The target is a pyridoxamine 5'-phosphate oxidase N-terminal domain-containing protein from Actinomycetota.

Target sequence: MWELVAGSHTGILSTVRRDGAPVAVPMWFVVADRTVFVRTLAASAKAASVRRDPRVCFTVEHGRAWAELRAAVIHGRAAIVGDAERCAGIDALFDAKYAAFRTPQTVPDATRRHYDRARVHIAIHPAGRPLTWDNAKIRAR

Starting minibinder sequence: GDEEIDEELEPLNEWQPGQLKKLISVYERVAARLKEDPSDPYARRQLRRVHDHFIEIYMQPVNPGDVKQVVKYFGKIDKILAQ

The two are predicted to dock like this:
């Protein structure tokens, strides 16, 4: 299961708005120690929602057809990562996973400093056993 | 008006992949306003919000072409905000 999650390019993060409605968005993410990490801006709606209500759902899926479907659904609790050294470690994981997908480095220093100052790291801790599907393991009868 | 810009930026706070054209349109109106009055406190605040949305697209690119588009605006925004 965690190999499927870690090997996925993007995942869907679902959060709860102030009015109680769900919002689901595709996000880049990394996995370490059975924990999912995402990054967003501190002022974003995602960060505000997580601070207000830590209940989240994180989903990955693979497959073009029913027989190929593999998926994991992680119900979890989100927390902002406060430790700078831990945040730097999470950044290194993002660099390792996504380096091939980044555009050329043309971001001005002032913008880079603002991004570094303004972003938060969110840890998604599983709350219970993840739900999984792997239709390739289903034996035909 | 000012209320129109607030309304256009409000949905972008939740995630709207593919809304880059709308965001650029807001940028252009806010930048034109700041060309006429560089100290306009409302327009400067809206430019910071636009900047944050461009950064969010940069952080989590759904479309590589969107990344290439948004990086063109970082230098422009930095110059305006440095005034």
């Amino acid at each position: 299961m965690w190999e499927l999650v870690a090997g996925s390019h993007t995942g869907i993060l679902s959060t709860v708005r102030r009015d109680g409605a769900p919002v689901a968005v595709p996000m880049w993410f990394v996995v370490a120690d059975r924990t999912v990490f995402v990054r967003t801006l501190a002022a974003s709606a995602k960060a505000a929602s997580v601070r207000r209500d830590p209940r989240v759902c994180f989903t990955v899926e693979h497959g073009r057809a029913w027989a190929e479907l593999r998926a994991a659904v992680i119900h979890g609790r989100a927390a902002i990562v406060g430790d700078a050294e831990r945040c730097a470690g999470i950044d290194a994981l993002f660099d390792a996973k996504y380096a091939a997908f980044r555009t050329p480095q043309t971001v001005p220093d002032a913008t880079r400093r603002h991004y570094d100052r303004a972003r938060v790291h969110i840890a998604i801790h599983p709350a219970g056993r993840p739900l999984t599907w792997d239709n390739a393991k289903i034996r035909a009868r | 008006g000012d209320e129109e810009i607030d309304e256009e930026l409000e949905p972008l706070n939740e995630w709207q992949p593919g809304q880059l054209k709308k965001l650029i349109s807001v940028y252009e109106r806010v930048a034109a306003r700041l060309k006429e009055d560089p100290s306009d406190p409302y327009a400067r605040r809206q430019l910071r919000r636009v900047h944050d949305h461009f950064i969010e697209i940069y952080m989590q690119p759904v479309n590589p072409g969107d990344v290439k588009q948004v990086v063109k605006y970082f230098g422009k925004i930095d110059k305006i905000l440095a005034q």

The structures and binding effects described here, however plausible, are computed predictions and have not been measured.

Is this binder predicted to be improved by D52T together with Q60M?

Result: It appears not; predicted binding worsens. In the starting design, Asp52 on the binder's third helix rests against target Leu41 and hydrogen-bonds to target His114. Gln60, in the following binder loop, touches target Met27 and bonds to the backbone of target Arg39. The variant cannot be placed reliably on the target, and either substitution could be responsible.

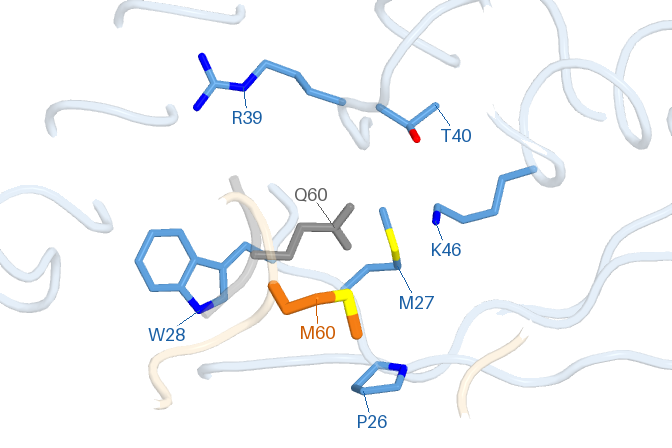
Q60M near target Met27, Trp28 and Arg39, with the old side chain gray, the new one orange and target residues blue. Each close-up shows one of several predicted models, with close polar atoms joined by dashes; the text goes by what most predictions agree on, which may be fewer bonds.

Is Q60F alone predicted to improve on the best design so far?

Result: No, it is a step backward, and the model finds no convincing bound arrangement. Phenylalanine lacks the amide that lets binder Gln60 bond to the target's backbone, and its ring may also be too bulky for this spot.

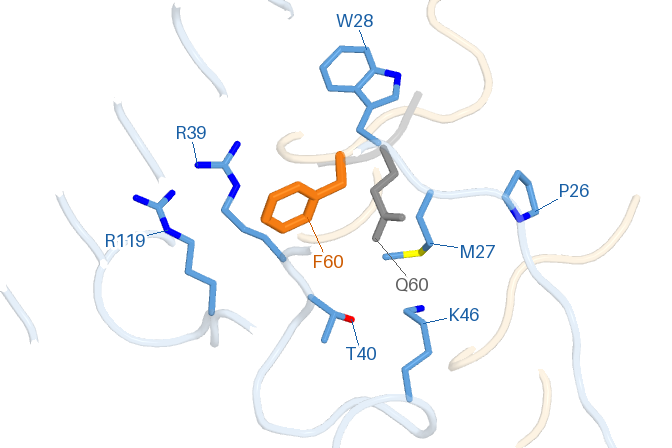
Q60F beside target Met27, Trp28, Arg39 and Thr40.

If we introduce Y58N, should we expect the binder to improve?

Result: No, expect a decline. Tyr58, on the binder's third helix, lies against Val107 in a target loop. With asparagine, the binder's placement becomes uncertain. A short polar side chain is probably a poor replacement for an aromatic ring beside a hydrophobic valine.

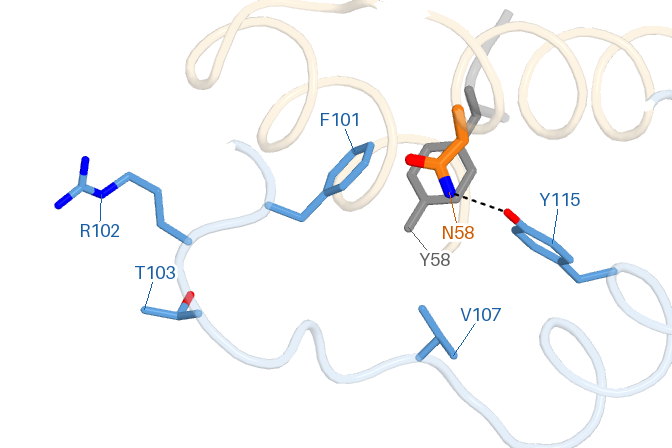
Y58N with target Arg102, Val107 and Tyr115.

Would P61A change how well the binder is predicted to hold the target?

Result: No, essentially not, so proline stays. Alanine in this binder loop touches target Trp28 just as proline does, suggesting that the ring is dispensable. Elsewhere, binder His51 and Ile55 pick up contacts with target Thr111, while binder Trp15 leaves target Pro26 and Ile55 leaves target His114.

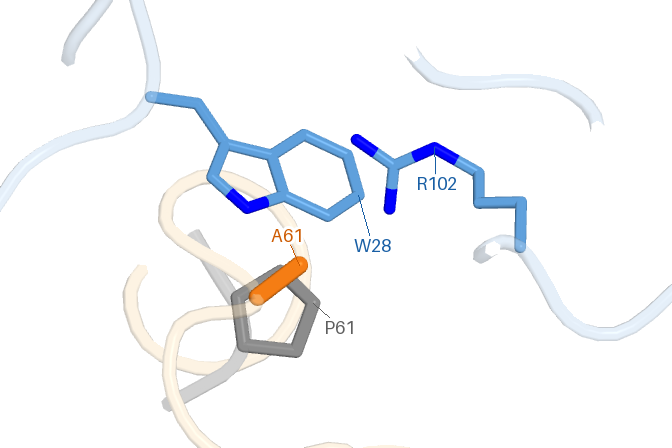
P61A next to target Trp28 and Arg102.

Does I55H make this a better binder in the model?

Result: It appears not; modelled binding weakens. Ile55, on the binder's third helix, nestles among target Leu41, His114 and Tyr115. The histidine variant yields no trustworthy complex, perhaps because a flat, polar ring fits this largely hydrophobic patch less well than a branched hydrocarbon does.

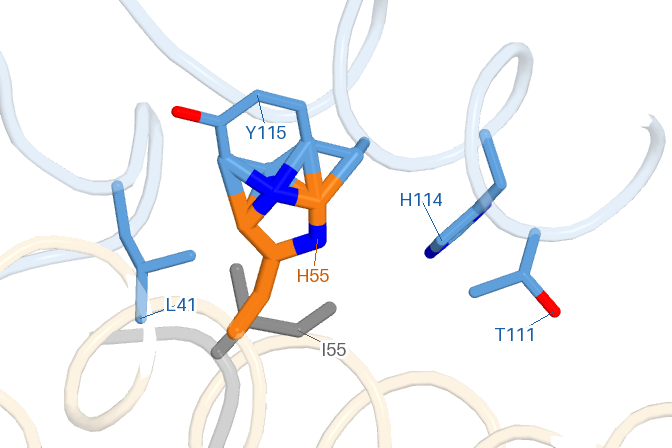
I55H among target Leu41, Thr111, His114 and Tyr115.

Is the D52E variant predicted to outdo the best design so far?

Result: No, the two are roughly equal, and aspartate is kept. The longer binder Glu52 preserves the charge, the contact with target Leu41 and the hydrogen bond to target His114, which may explain the tolerance. It also leans on that histidine, but this and small packing shifts elsewhere bring no net benefit.

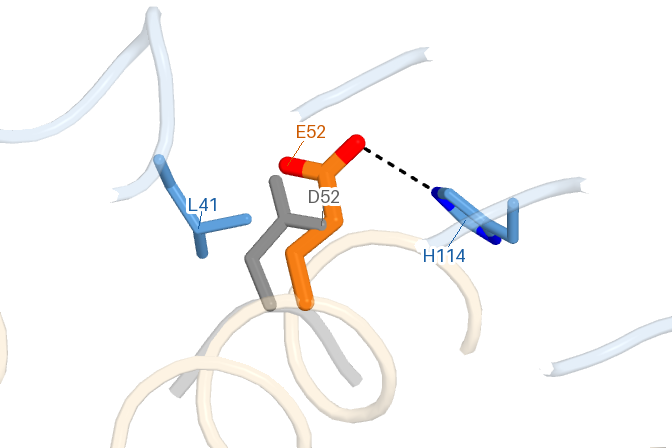
D52E with target Leu41 and His114.

Should we expect an improvement from combining D52P with Q60M?

Result: No, expect a steep decline. No dependable complex emerges to show what becomes of the bonds to target His114 and Arg39. This variant differs from the first round's only in having proline instead of threonine at binder position 52. The larger drop therefore plausibly reflects proline's tendency to disrupt a helix.

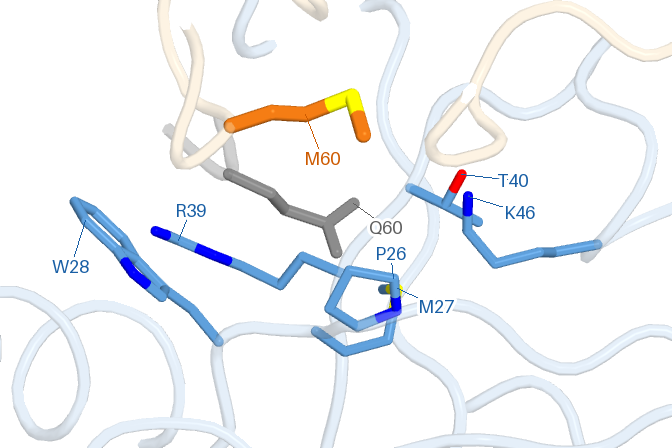
Q60M alongside target Met27, Trp28, Arg39 and Thr40.

Would E56W and M59H together alter predicted binding?

Result: Yes, it becomes much weaker. Both positions lie on the binder's third helix. Glu56 hydrogen-bonds to target Thr40 and the Leu41 backbone and forms a salt bridge with target Lys46, while Met59 fits against target Arg39, Thr40, Leu41 and Tyr115. The model cannot settle on a placement for the variant. Trading a charge and a flexible hydrophobic chain for rigid rings likely spoils the fit, though the separate effects are unknown.

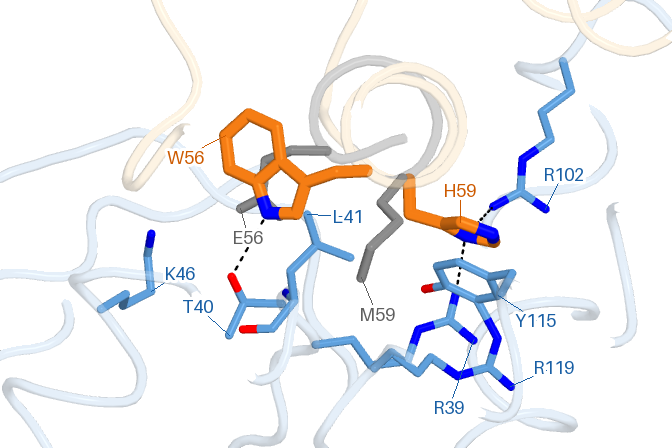
E56W and M59H with target Arg39, Thr40, Leu41, Lys46 and Tyr115.

Is the binder predicted to benefit from Q60N?

Result: It appears so, by a wide margin, and this becomes the best design so far. Binder Asn60 keeps the contact with target Met27 and the bond to the Arg39 backbone, and adds a hydrogen bond to the backbone of target Trp28. One carbon shorter than glutamine, it seems to hold the same amide where both backbone partners can reach it. Elsewhere, binder His51 gains a bond to target Thr111 and binder Asn13 settles against target Ala45, while binder Ile55 loses touch with target His114.

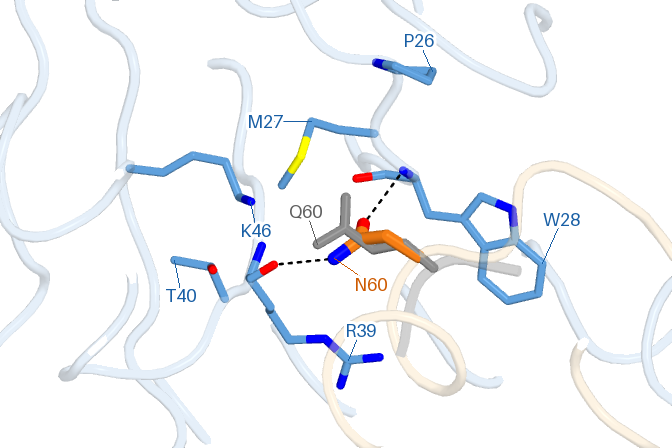
Q60N beside target Met27, Trp28 and Arg39.

Is N13D predicted to be an advance on the design carrying Asn60?

Result: No, it is about level and is not adopted. Asn13, on the binder's first helix, touches target Ala45, whereas aspartate touches target Val23. One small contact seems to be exchanged for another of similar worth.

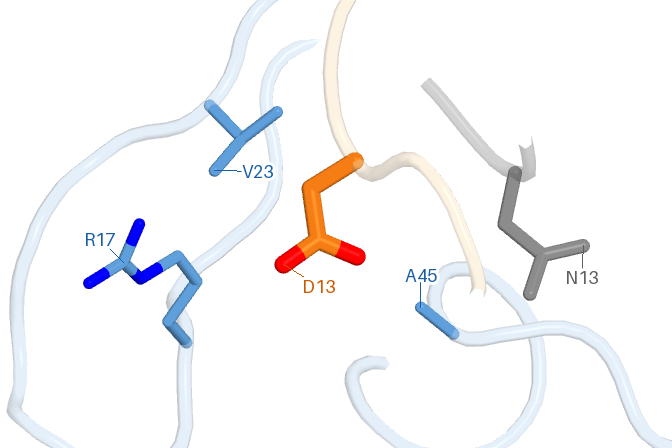
N13D near target Arg17, Val23 and Ala45, with the old binder laid onto the new pose.

If we make both E14S and N60R, should we expect a better binder?

Result: No, expect a far worse one. In the best design so far, binder loop residue Glu14 lies against target Val23, and binder Asn60 bridges the target backbone at Trp28 and Arg39. The variant has no credible docked position. Arginine is probably too long to make that bridge, but the serine may contribute too.

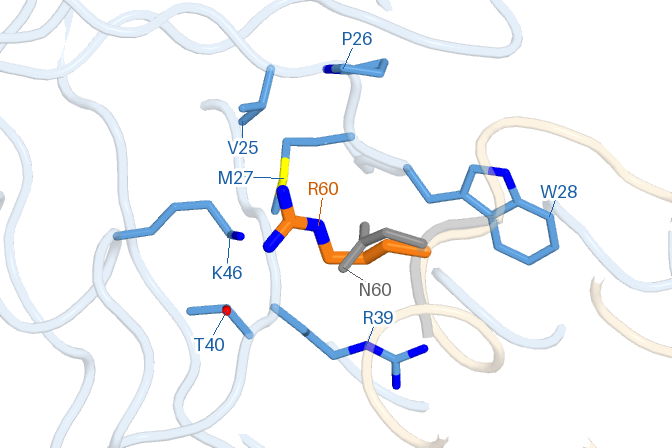
N60R laid onto the earlier design's pose, near target Met27, Trp28 and Arg39.

Would E56G leave the binder holding the target any differently in the model?

Result: Yes, it is predicted to bind more weakly. Glycine only grazes target Leu41, and the glutamate's hydrogen bonds to target Thr40 and Leu41 vanish along with its salt bridge to target Lys46. New binder contacts with target His114 and Tyr115 come with losses at Pro108 and Thr111. The missing polar network is the likely cause, and glycine may also loosen the helix.

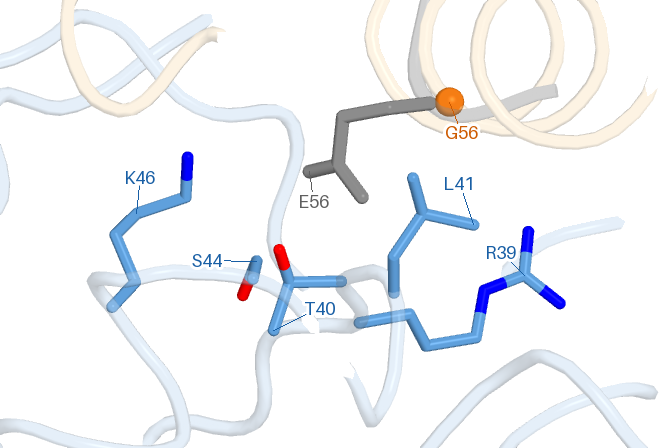
E56G with target Thr40, Leu41 and Lys46.

Is predicted binding improved by W15Y?

Result: It appears not; little changes, and tryptophan remains. Trp15, in a binder loop, rests on target Pro26, while the smaller tyrosine finds no lasting contact. Binder Pro61 meanwhile gains a backbone hydrogen bond to target Trp28. Either that compensates, or the Pro26 contact is worth little.

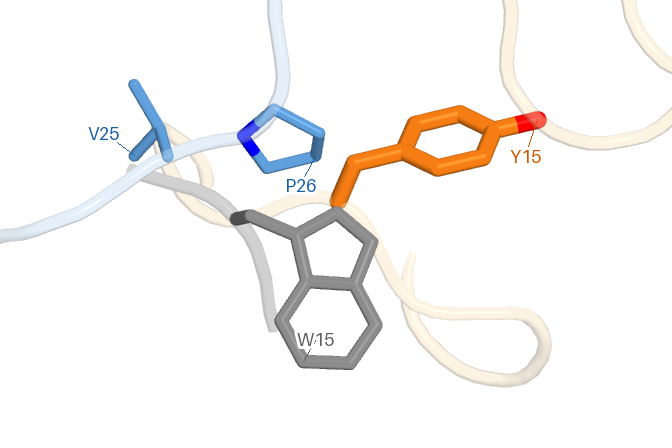
W15Y next to target Val25 and Pro26.

Is a variant with N13E and Y58W predicted to surpass the best design so far?

Result: Yes, it is an improvement, and both substitutions are carried forward. Binder Glu13 stays against target Ala45 and adds a hydrogen bond to its backbone. Binder Trp58 keeps tyrosine's contact with target Val107, extends to target Arg102 and Tyr115, and bonds to that arginine through its own backbone, while binder Ile55 gives up its contact with Tyr115. The broader ring plausibly covers this surface better, but neither substitution is tested alone, so the gain belongs to the pair.

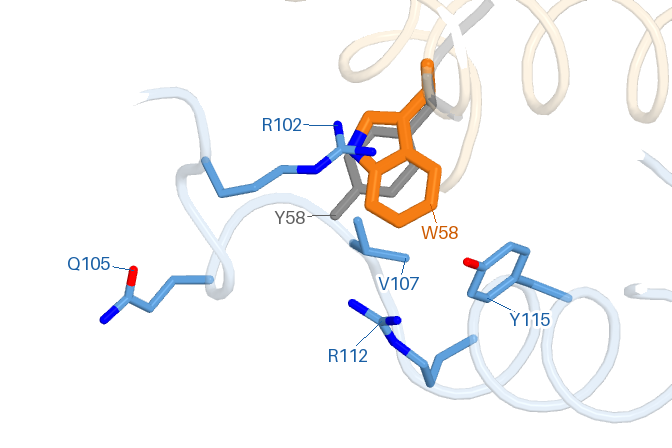
Y58W among target Arg102, Val107 and Tyr115.

Should we expect H51D to improve the binder?

Result: No, expect a large decline. His51, on the binder's third helix, presses against target Thr111 and hydrogen-bonds to it, whereas aspartate merely brushes target Thr111 and His114. Binder Asp78 also loses its packing against Thr111, though binder Arg48 now reaches His114. Aspartate seems too short to engage this target helix, and its charge may sit badly near binder Asp52 and Asp78.

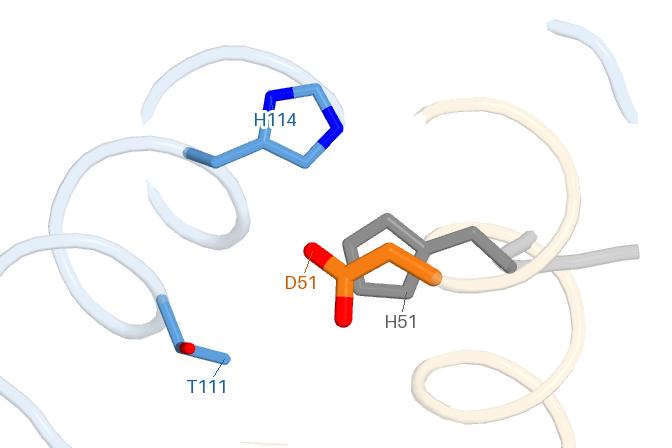
H51D with target Thr111 and His114.

Would N60W make any difference to predicted binding?

Result: Yes, it becomes far weaker, and the binder can no longer be positioned with confidence. Tryptophan probably cannot fit where the compact binder Asn60 bonds to the backbone of target Trp28 and Arg39. That reading agrees with the earlier setback for phenylalanine here.

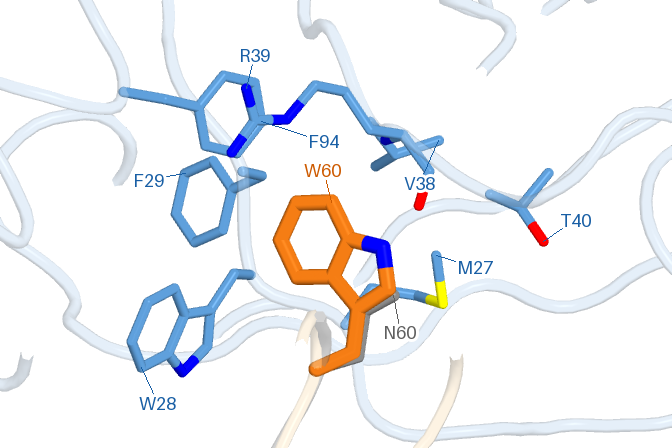
N60W laid onto the earlier design's pose, near target Met27, Trp28, Val38 and Arg39.

Is this binder improved, in the model, by P11E?

Result: It appears so, and the substitution is kept. Neither proline nor glutamate at this position in the binder's first helix makes a persistent contact with the target, so contacts do not explain the gain. Removing a proline may steady the helix that carries binder Glu13.

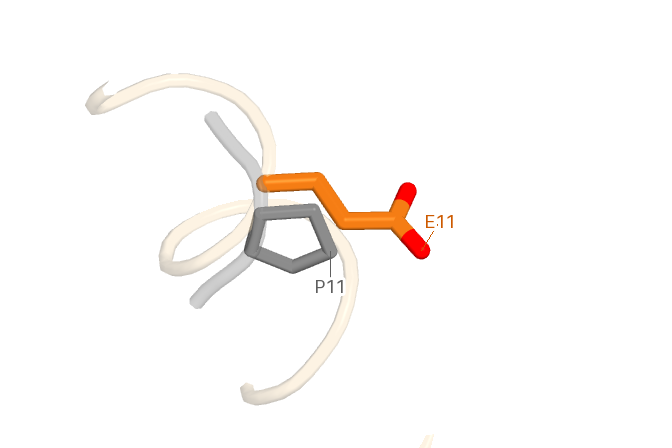
P11E, with no target residue close enough to be drawn.

The best design overall carries P11E, N13E, Y58W and Q60N, and is predicted to bind far better than the starting design, with a confidently modelled interface.

Final sequence: GDEEIDEELEELEEWQPGQLKKLISVYERVAARLKEDPSDPYARRQLRRVHDHFIEIWMNPVNPGDVKQVVKYFGKIDKILAQ

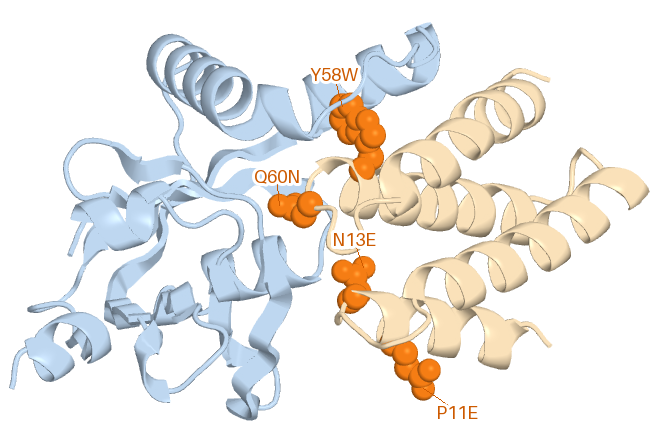
The whole final complex, with the target pale blue, the binder pale orange and the side chains that differ from the start as orange spheres.

What does this target want from a binder?

The predictions favor an interface carried by the binder's third helix and the loop after it. The clearest preference is a short amide, asparagine, at binder position 60, where it bonds to the backbone of target Trp28 and Arg39. They also favor glutamate at 56 for target Thr40, Leu41 and Lys46, histidine at 51 for target Thr111, and either acidic side chain at 52 for target His114.

Around these polar contacts, the favored design has hydrophobic packing: isoleucine at binder position 55 against target Leu41, and an aromatic ring at 58 against target Val107. Tryptophan at 58 is supported only in combination with Glu13, and binder Met59 fits closely but is never changed alone. Phe74 and Asp78 on the binder's fourth helix also meet target Thr111, though they remain untested. Away from direct contact, glutamate is preferred to proline at binder position 11, while positions 13, 15 and 61 tolerate the modest single substitutions tried.

The predictions argue against bulky side chains at binder position 60, glycine at 56, aspartate at 51, histidine at 55, asparagine at 58 and, most likely, proline at 52.